The binder covered a patch of the target where a methionine-bearing loop met a helix, flanked by aromatic side chains and several charged ones. The target was a DUF4440 domain-containing protein from Alphaproteobacteria, possibly just one domain of it, and the binder was a nanobody (VHH). All structures and binding effects described here were predicted by computation, not measured in a laboratory.

Target sequence: MMDDGKVWSGEKRFWLEGSEAFDALMDDECLMVFPGMGVMPAMETRDALRHAPRWSSVDFADCKIARPDADTLVLAYKAEGHRDGDTPYRAYCSSTYRCHDHRWKLVQHQQTPLR

Starting nanobody: QVQLQESGGGLVMTGGSLRLSCAVSGRTLSTFAVAWFRQAPGKEREFVSGMYWIRGITYSADSVKDRFTISRDKTKNTVYLQMNSLKPEDTAVYYCAARDAFQGYDESDPDDYKYWGQGTQVTVSS

This is the structural model for those sequences.
Amino acid sequence: MMDDGKVWSGEKRFWLEGSEAFDALMDDECLMVFPGMGVMPAMETRDALRHAPRWSSVDFADCKIARPDADTLVLAYKAEGHRDGDTPYRAYCSSTYRCHDHRWKLVQHQQTPLR
Amino acid sequence: QVQLQESGGGLVMTGGSLRLSCAVSGRTLSTFAVAWFRQAPGKEREFVSGMYWIRGITYSADSVKDRFTISRDKTKNTVYLQMNSLKPEDTAVYYCAARDAFQGYDESDPDDYKYWGQGTQVTVSS
Repeated sequence: MMDDGKVWSGEKRFWLEGSEAFDALMDDECLMVFPGMGVMPAMETRDALRHAPRWSSVDFADCKIARPDADTLVLAYKAEGHRDGDTPYRAYCSSTYRCHDHRWKLVQHQQTPLR
Repeated sequence: QVQLQESGGGLVMTGGSLRLSCAVSGRTLSTFAVAWFRQAPGKEREFVSGMYWIRGITYSADSVKDRFTISRDKTKNTVYLQMNSLKPEDTAVYYCAARDAFQGYDESDPDDYKYWGQGTQVTVSS
């Protein structure tokens, strides 16, 4: 079972690394929901975000993990992302991971922007 | 850096049509929304219509959604505003603006848009 610290470190990689994290940690069947972009399958997500500016830092708060079974993780958290020269971006987020062949991959992520 | 250049403004009679263009240069638009705002003399800048670039999802002010259509040409990195059934109250300077989808929250608030064009005048005569 992946420990909580590794789970949260992995989640931060999606914010900080962008396409490298998607390539390493996102399942090919993953569904993503982002502000203004609707529902995006994994391939479309990689294409849309390939050249997006990376977050220079991100803070997580209200972090919760649910473990419905040994092969499923569900994360819920509040994120505050920072980019140089921009106001912080804040959102409530959820992520679901599944384990196959001892590898944990993201299968669902959604962000709900905050004012 | 993103640069925006509007064109296509001019004088048109009530009931007429114009198509505005916003050429975008500087960087990839994959996570960007491009929107049109307008400002009539003595009024604040108001939202007209916008589009999230990669998926083509559009959003428009209720006052224009039946008459104005936003579209894009990916090969030219250009966003268009087709304005039909023009009225004198549509007279304004029209501005193209851009924001990253992850910047700000209110699609209709000019303060959430980081990049702005110079504007193009649209005058609708009675």

Residues were numbered sequentially along each chain, not by an antibody scheme. Each step mutated the working design, the best binder up to that point, and was compared with it.

The first step put serine in place of Thr31, in CDR1. The variant's predicted hold on the target was neither firmer nor looser. Threonine had rested against the target's Met37, whereas serine, one methyl group smaller, lay against its Ala52. Other nonpolar contacts were reshuffled, apparently with little net effect, and threonine stayed.

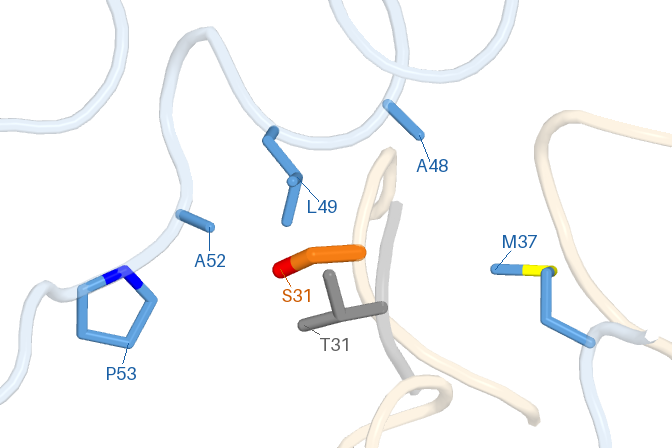
Serine in place of Thr31 near the target's Met37, Ala48 and Ala52, with the old side chain gray, the new one orange and target residues blue. Each close-up shows one of several predicted models, with close polar atoms joined by dashes; the description keeps to bonds found in a majority of the models.

With leucine in place of Phe102, in CDR3, the binder was predicted to perform far worse than the working design. The phenyl ring had nestled among the target's Phe34, Pro35, Met37, Trp55 and Tyr89, and the variant could not be placed reliably. Leucine is also hydrophobic, so this cluster probably needed the ring's size and flat shape too.

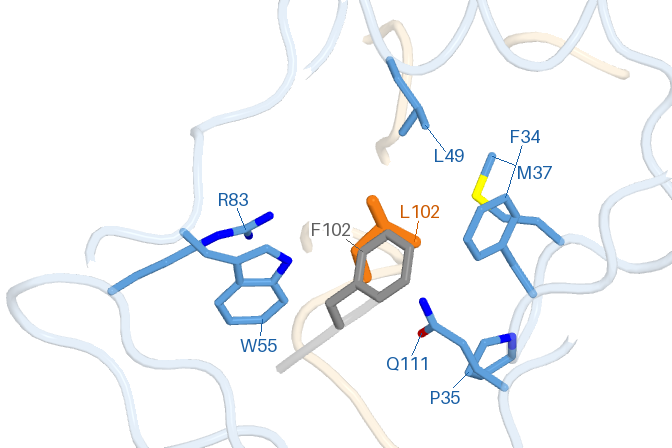
Leucine in place of Phe102, with the target's Phe34, Pro35, Met37 and Trp55.

The binder was next altered by aspartate in place of Lys114, in CDR3. Its modelled grip was greatly loosened. Lysine had formed a salt bridge with the target's Asp86, and no dependable binding position emerged without it. Reversing the charge presumably turned an attraction into a repulsion.

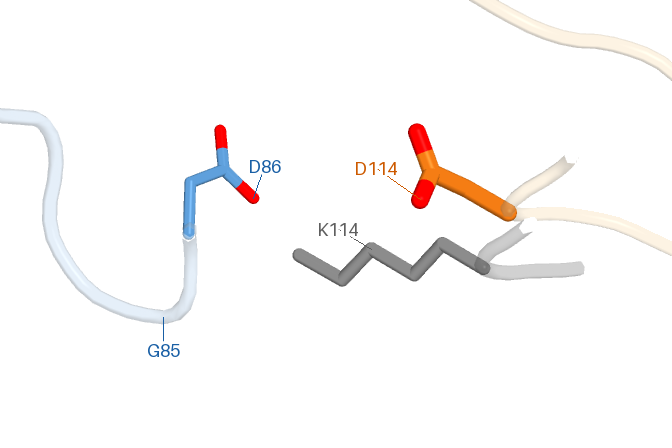
Aspartate in place of Lys114, beside the target's Gly85 and Asp86.

For glutamate in place of Asp100, also in CDR3, the computed outcome was a large loss. Aspartate had paired with the target's Arg83, while the variant's position was uncertain. Glutamate keeps the charge but adds a methylene group, which suggested that the salt bridge or the surrounding loop required the shorter reach.

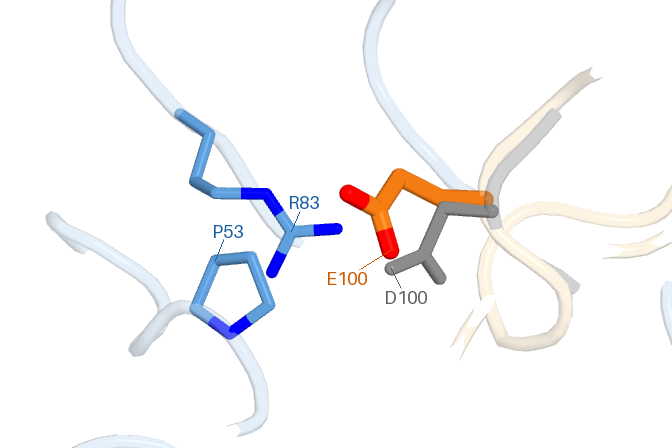
Glutamate in place of Asp100, with the target's Pro53 and Arg83.

Following the introduction of serine in place of Tyr105, in CDR3, predicted binding was essentially unaltered. Tyrosine had lain against the target's Pro113 and Arg115. Serine kept only the arginine contact, while the binder's Ile54 picked up the target's Met37. The ring seemed dispensable here, but with no gain it was retained.

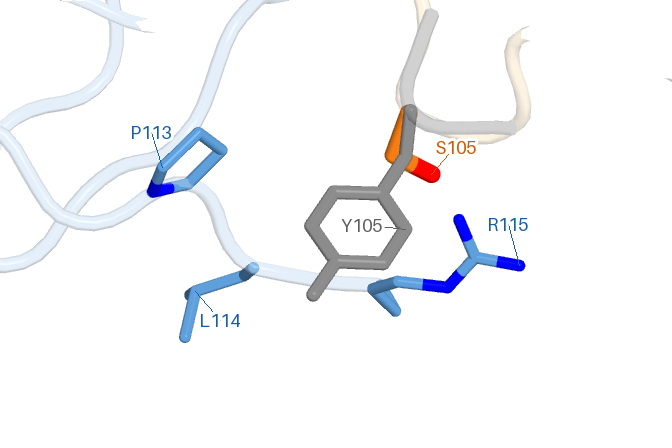
Serine in place of Tyr105, beside the target's Pro113, Leu114 and Arg115.

Phenylalanine in place of Tyr52, in CDR2, left the expected hold about the same, and tyrosine stayed. Both rings sat against the target's Gly36, where the lack of a side chain leaves the backbone open to close packing. The hydroxyl apparently contributed little.

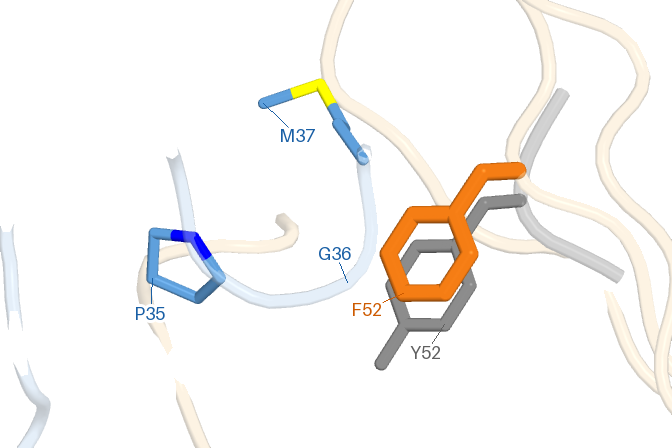
Phenylalanine in place of Tyr52, with the target's Pro35, Gly36 and Met37.

A variant with methionine in place of Ile57, in CDR2, was predicted to perform on par with the working design. Either side chain touched the target's Met37, so a branched and an unbranched hydrophobic group seemed to serve equally well. Isoleucine was kept.

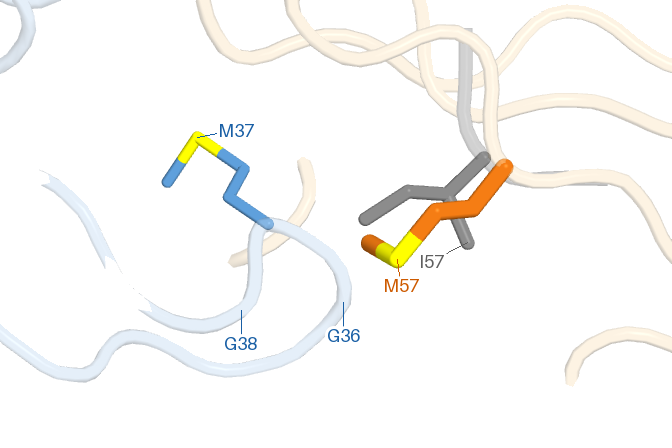
Methionine in place of Ile57, beside the target's Gly36, Met37 and Gly38.

Another step put histidine in place of Tyr52. The predicted grip was loosened. Tyrosine had covered the target's Gly36, but the histidine variant gave no trustworthy complex. Since phenylalanine had been tolerated, the smaller, more polar imidazole was probably a poorer packing surface.

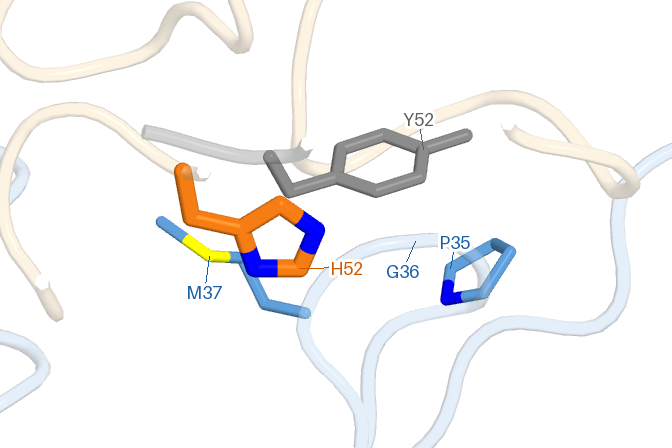
Histidine in place of Tyr52, with the target's Pro35, Gly36 and Met37.

For glycine in place of Tyr52, the modelled outcome was a heavy loss. No side chain remained to meet the target's Gly36, and the binder's placement was unresolved. The three mutations together suggested a need for nonpolar bulk, though glycine may also have made CDR2 too flexible.

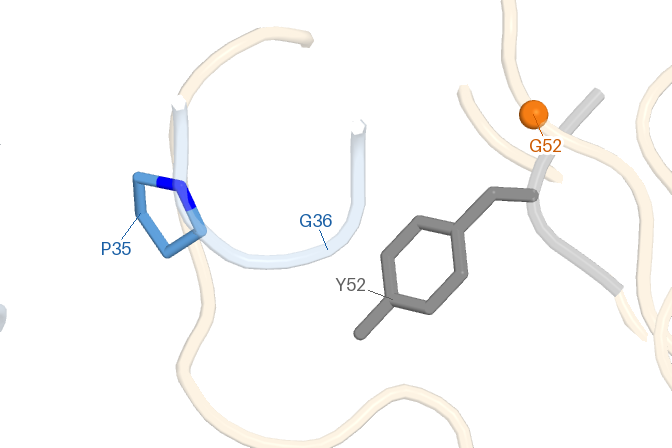
Glycine in place of Tyr52, near the target's Pro35 and Gly36.

With tyrosine in place of Arg55, in CDR2, predicted binding was sharply reduced. Arginine had hydrogen-bonded to the backbone of the target's Met37 and Val39 and formed a salt bridge with its Glu44. The variant had no well-defined position. A rigid, neutral ring probably could not stand in for a flexible, positively charged donor.

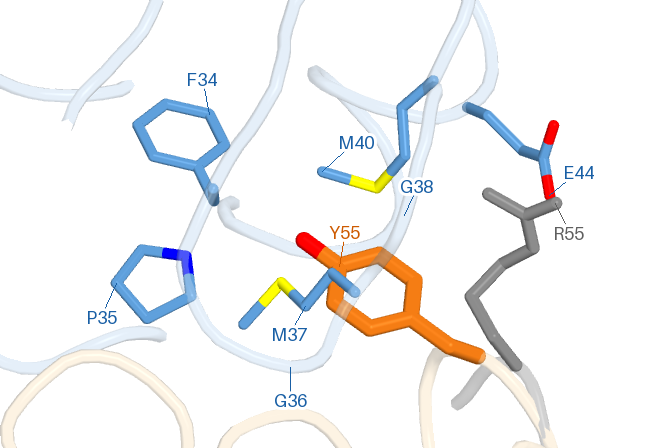
Tyrosine in place of Arg55, laid onto the earlier design's pose, with the target's Met37, Met40 and Glu44.

One step combined glutamine in place of Arg27 and glycine in place of Ser30, both in CDR1, with arginine in place of Phe102 and tryptophan in place of Tyr105. The computed hold was much looser, and no reliable complex was found. Arg27 had only grazed the target's His51 and Pro53, but Ser30 had hydrogen-bonded to the backbone of its Ala48. Putting a charge into the hydrophobic site of Phe102 was a plausible cause, although no mutation was isolated.

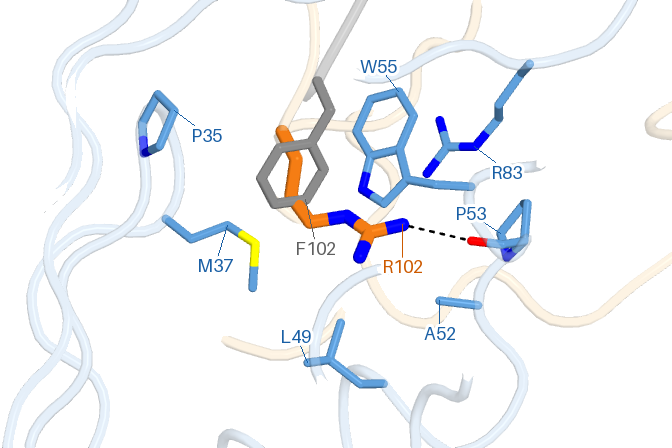
Arginine in place of Phe102, with the target's Met37, Leu49, Trp55 and Arg83.

With lysine in place of Arg55, the binder was predicted to perform better, and this became the working design. Lysine kept the salt bridge to the target's Glu44 and the hydrogen bond to its Val39 backbone, but lost the bond to Met37 and the packing against Glu44. Elsewhere, the binder's Ile54 replaced Ile57 against the target's Met37, and its Tyr105 gained hydrogen bonds to the backbone of the target's Arg90 and Leu114. The slimmer side chain may have let the binder settle better while preserving the charge that tyrosine had lacked.

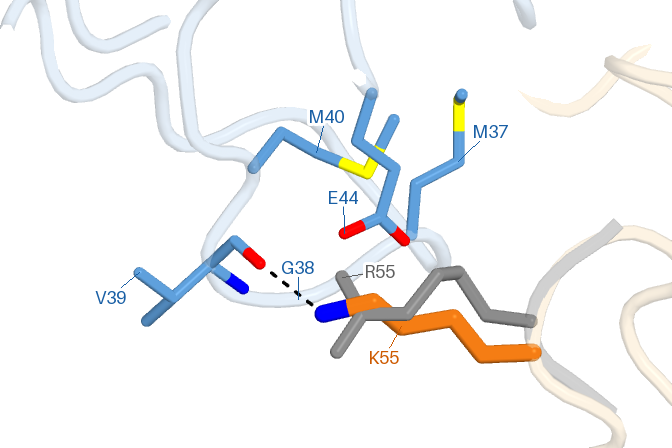
Lysine in place of Arg55, with the target's Met37, Val39 and Glu44.

The binder was then given glutamine in place of Thr28 (CDR1), histidine in place of Tyr52, glutamate in place of Asp100 and tyrosine in place of Phe102. Its expected grip was greatly loosened, and its position became unclear. Thr28 had only brushed the target's His51. The histidine and glutamate had each been unfavorable alone, so the step said little about the other mutations.

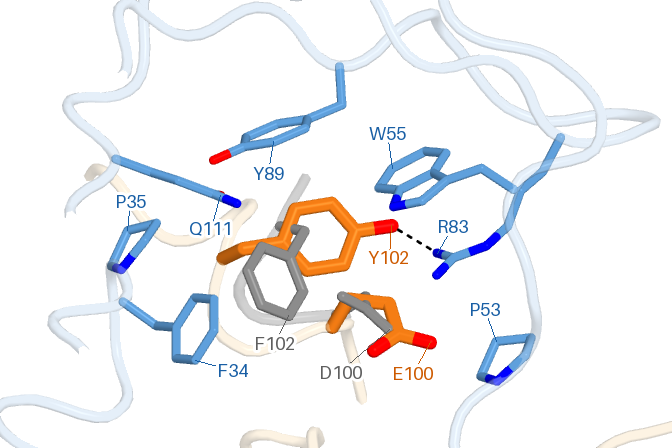
Tyrosine in place of Phe102 and glutamate in place of Asp100, with the target's Phe34, Trp55, Arg83 and Tyr89.

For tryptophan in place of Gln103, in CDR3, the predicted outcome was a large loss. In the working design, glutamine had hydrogen-bonded to the target's Thr87, including its backbone. The variant could not be positioned with any certainty. Its fused rings may have fitted poorly while giving up those bonds.

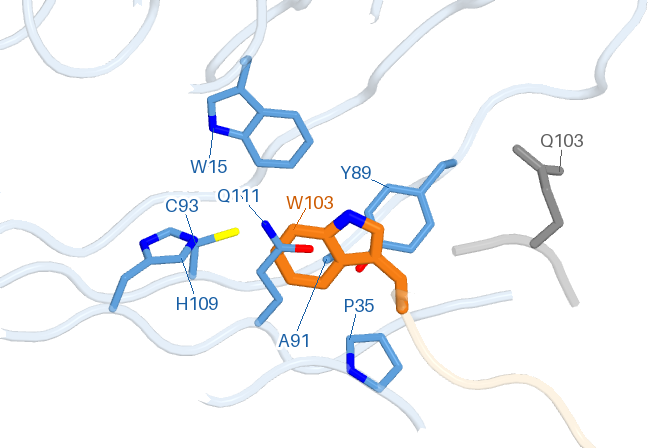
Tryptophan in place of Gln103, laid onto the earlier design's pose, with the target's Pro35, Tyr89 and Gln111.

Following a step with aspartate in place of both Arg27 and Ser30, isoleucine in place of Phe102 and leucine in place of Tyr105, modelled binding was greatly reduced. No convincing complex remained. The original CDR1 residues had contacted the target's Pro53 and Ala48, and Tyr105 had bonded to its backbone. Losing the ring of Phe102 echoed the earlier leucine result, but the blame could not be apportioned.

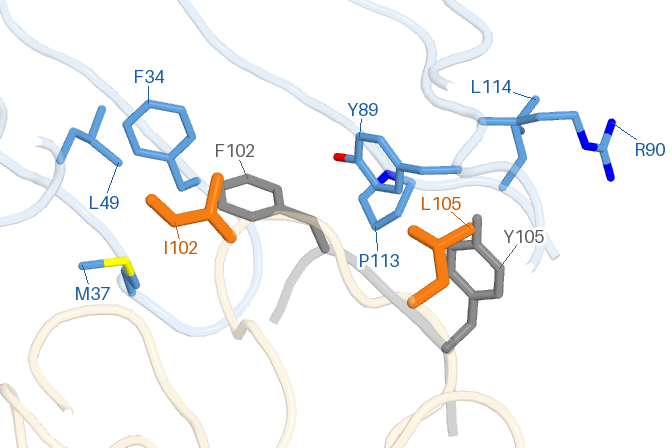
Isoleucine in place of Phe102 and leucine in place of Tyr105, with the target's Phe34, Met37, Pro113 and Leu114.

With tyrosine in place of Ile54, in CDR2, the predicted hold was firmer, and the mutation joined Lys55 in the working design. Isoleucine had touched the target's Met37 and Ala48. Tyrosine spread over its Met40, Glu44, Asp47 and Ala48 and hydrogen-bonded to Asp47. A broad ring with a polar tip seemed to suit this partly acidic helix face, enough to outweigh the loss of the bonds from the binder's Tyr105 to the target backbone.

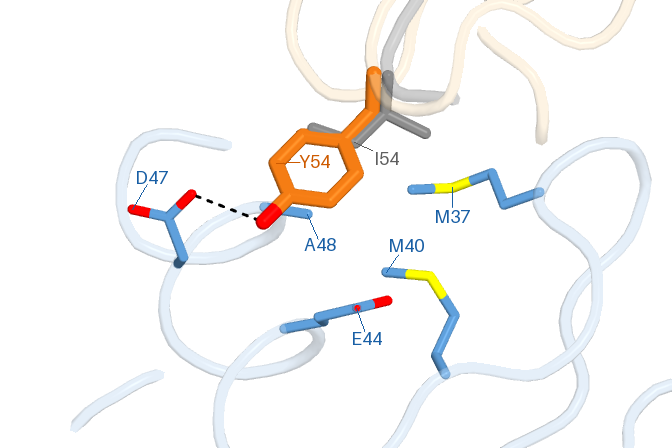
Tyrosine in place of Ile54, with the target's Met40, Glu44, Asp47 and Ala48.

A variant with isoleucine in place of Tyr54, tryptophan in place of both Phe102 and Tyr105, and asparagine in place of Gln103 was predicted to perform far worse. Its placement was unreliable. It gave up the tyrosine's bond to the target's Asp47, enlarged the ring among the target's Phe34, Leu49 and Trp55, and shortened the side chain that reached its Thr87. Any of these could have contributed.

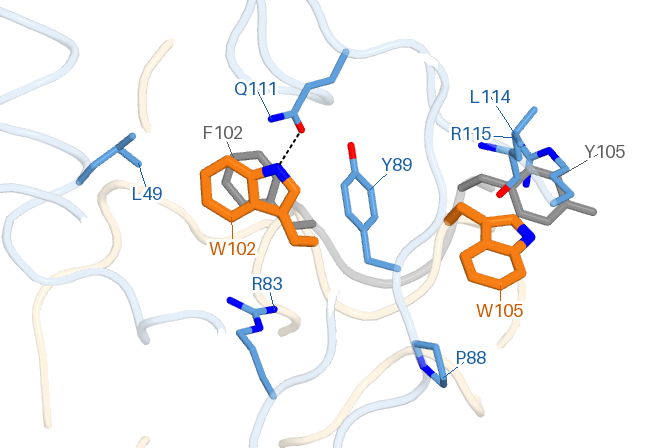
Tryptophan in place of Phe102 and of Tyr105, with the target's Leu49, Tyr89, Leu114 and Arg115.

The binder was also altered by leucine in place of Tyr52, valine in place of Trp53, tyrosine in place of Gln103 and aspartate in place of Glu107. Its predicted grip was tightened, and all four mutations were carried forward. The binder shifted on the target. Its Leu52 met the target's Met37, where tyrosine had met Gly36. Its Tyr103 left glutamine's partners, Asp86 and Thr87, to lie against the target's Phe34, Trp55 and Tyr89 and hydrogen-bond to its Arg54. Binder positions 53 and 107 made no lasting contact before or after.

In CDR1, Ser30 left the target's Ala48, Thr31 moved from its Met37 to its His51 and Ala52, and Arg27 came near the like-charged Arg83. The new aromatic packing was a plausible source of the gain, with tyrosine perhaps fitting where the larger tryptophan had not, but no single mutation could be credited.

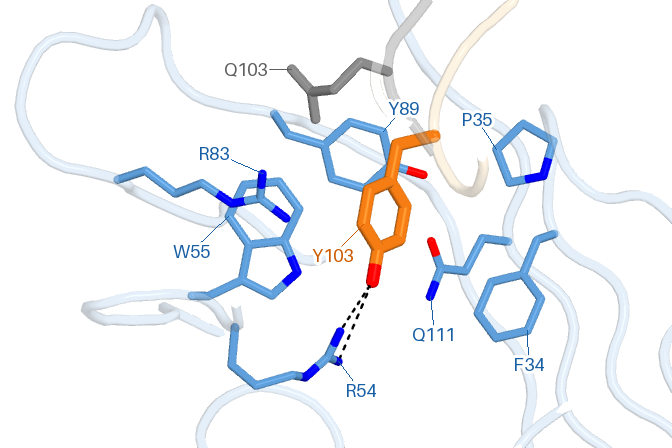
Tyrosine in place of Gln103, the old binder laid onto the new pose, with the target's Phe34, Arg54, Trp55 and Tyr89.

This design, carrying Leu52, Val53, Tyr54, Lys55, Tyr103 and Asp107, was the best overall. It was predicted to bind far better than the start, and its interface was modelled with confidence.

Final nanobody: QVQLQESGGGLVMTGGSLRLSCAVSGRTLSTFAVAWFRQAPGKEREFVSGMLVYKGITYSADSVKDRFTISRDKTKNTVYLQMNSLKPEDTAVYYCAARDAFYGYDDSDPDDYKYWGQGTQVTVSS

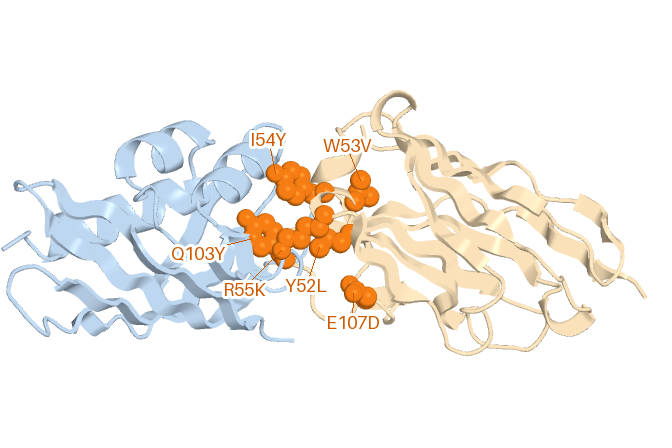
The whole final complex, with the target pale blue, the binder pale orange and side chains that differ from the start as orange spheres.

The predictions favored a binder that enclosed the target's Gly36 and Met37 between CDR2 and CDR3. In CDR3, that meant phenylalanine at 102, finally against the target's Phe34, Met37, Ala48 and Leu49, and, in the shifted pose, tyrosine at 103 against its aromatic cluster. The backbone of binder residues 101, 102 and 104 also hydrogen-bonded to the target's loop. In CDR2, the predictions favored nonpolar bulk at 52, tyrosine at 54 reaching the target's Asp47, and lysine at 55, which ended up bonded to the backbone of its Met37 and Val39 without the earlier Glu44 salt bridge.

Among the charges, they favored keeping the binder's Asp100 opposite the target's Arg83 and its Lys114 opposite Asp86. Its Asp109 also paired with the target's Arg115, though that position was never varied. Binder positions 31, 57 and 105 each tolerated the one mutation tried there alone. The changes to avoid, by these predictions, were histidine or glycine at 52, tyrosine at 55, a longer acid at 100, leucine at 102, tryptophan at 103 and a reversed charge at 114.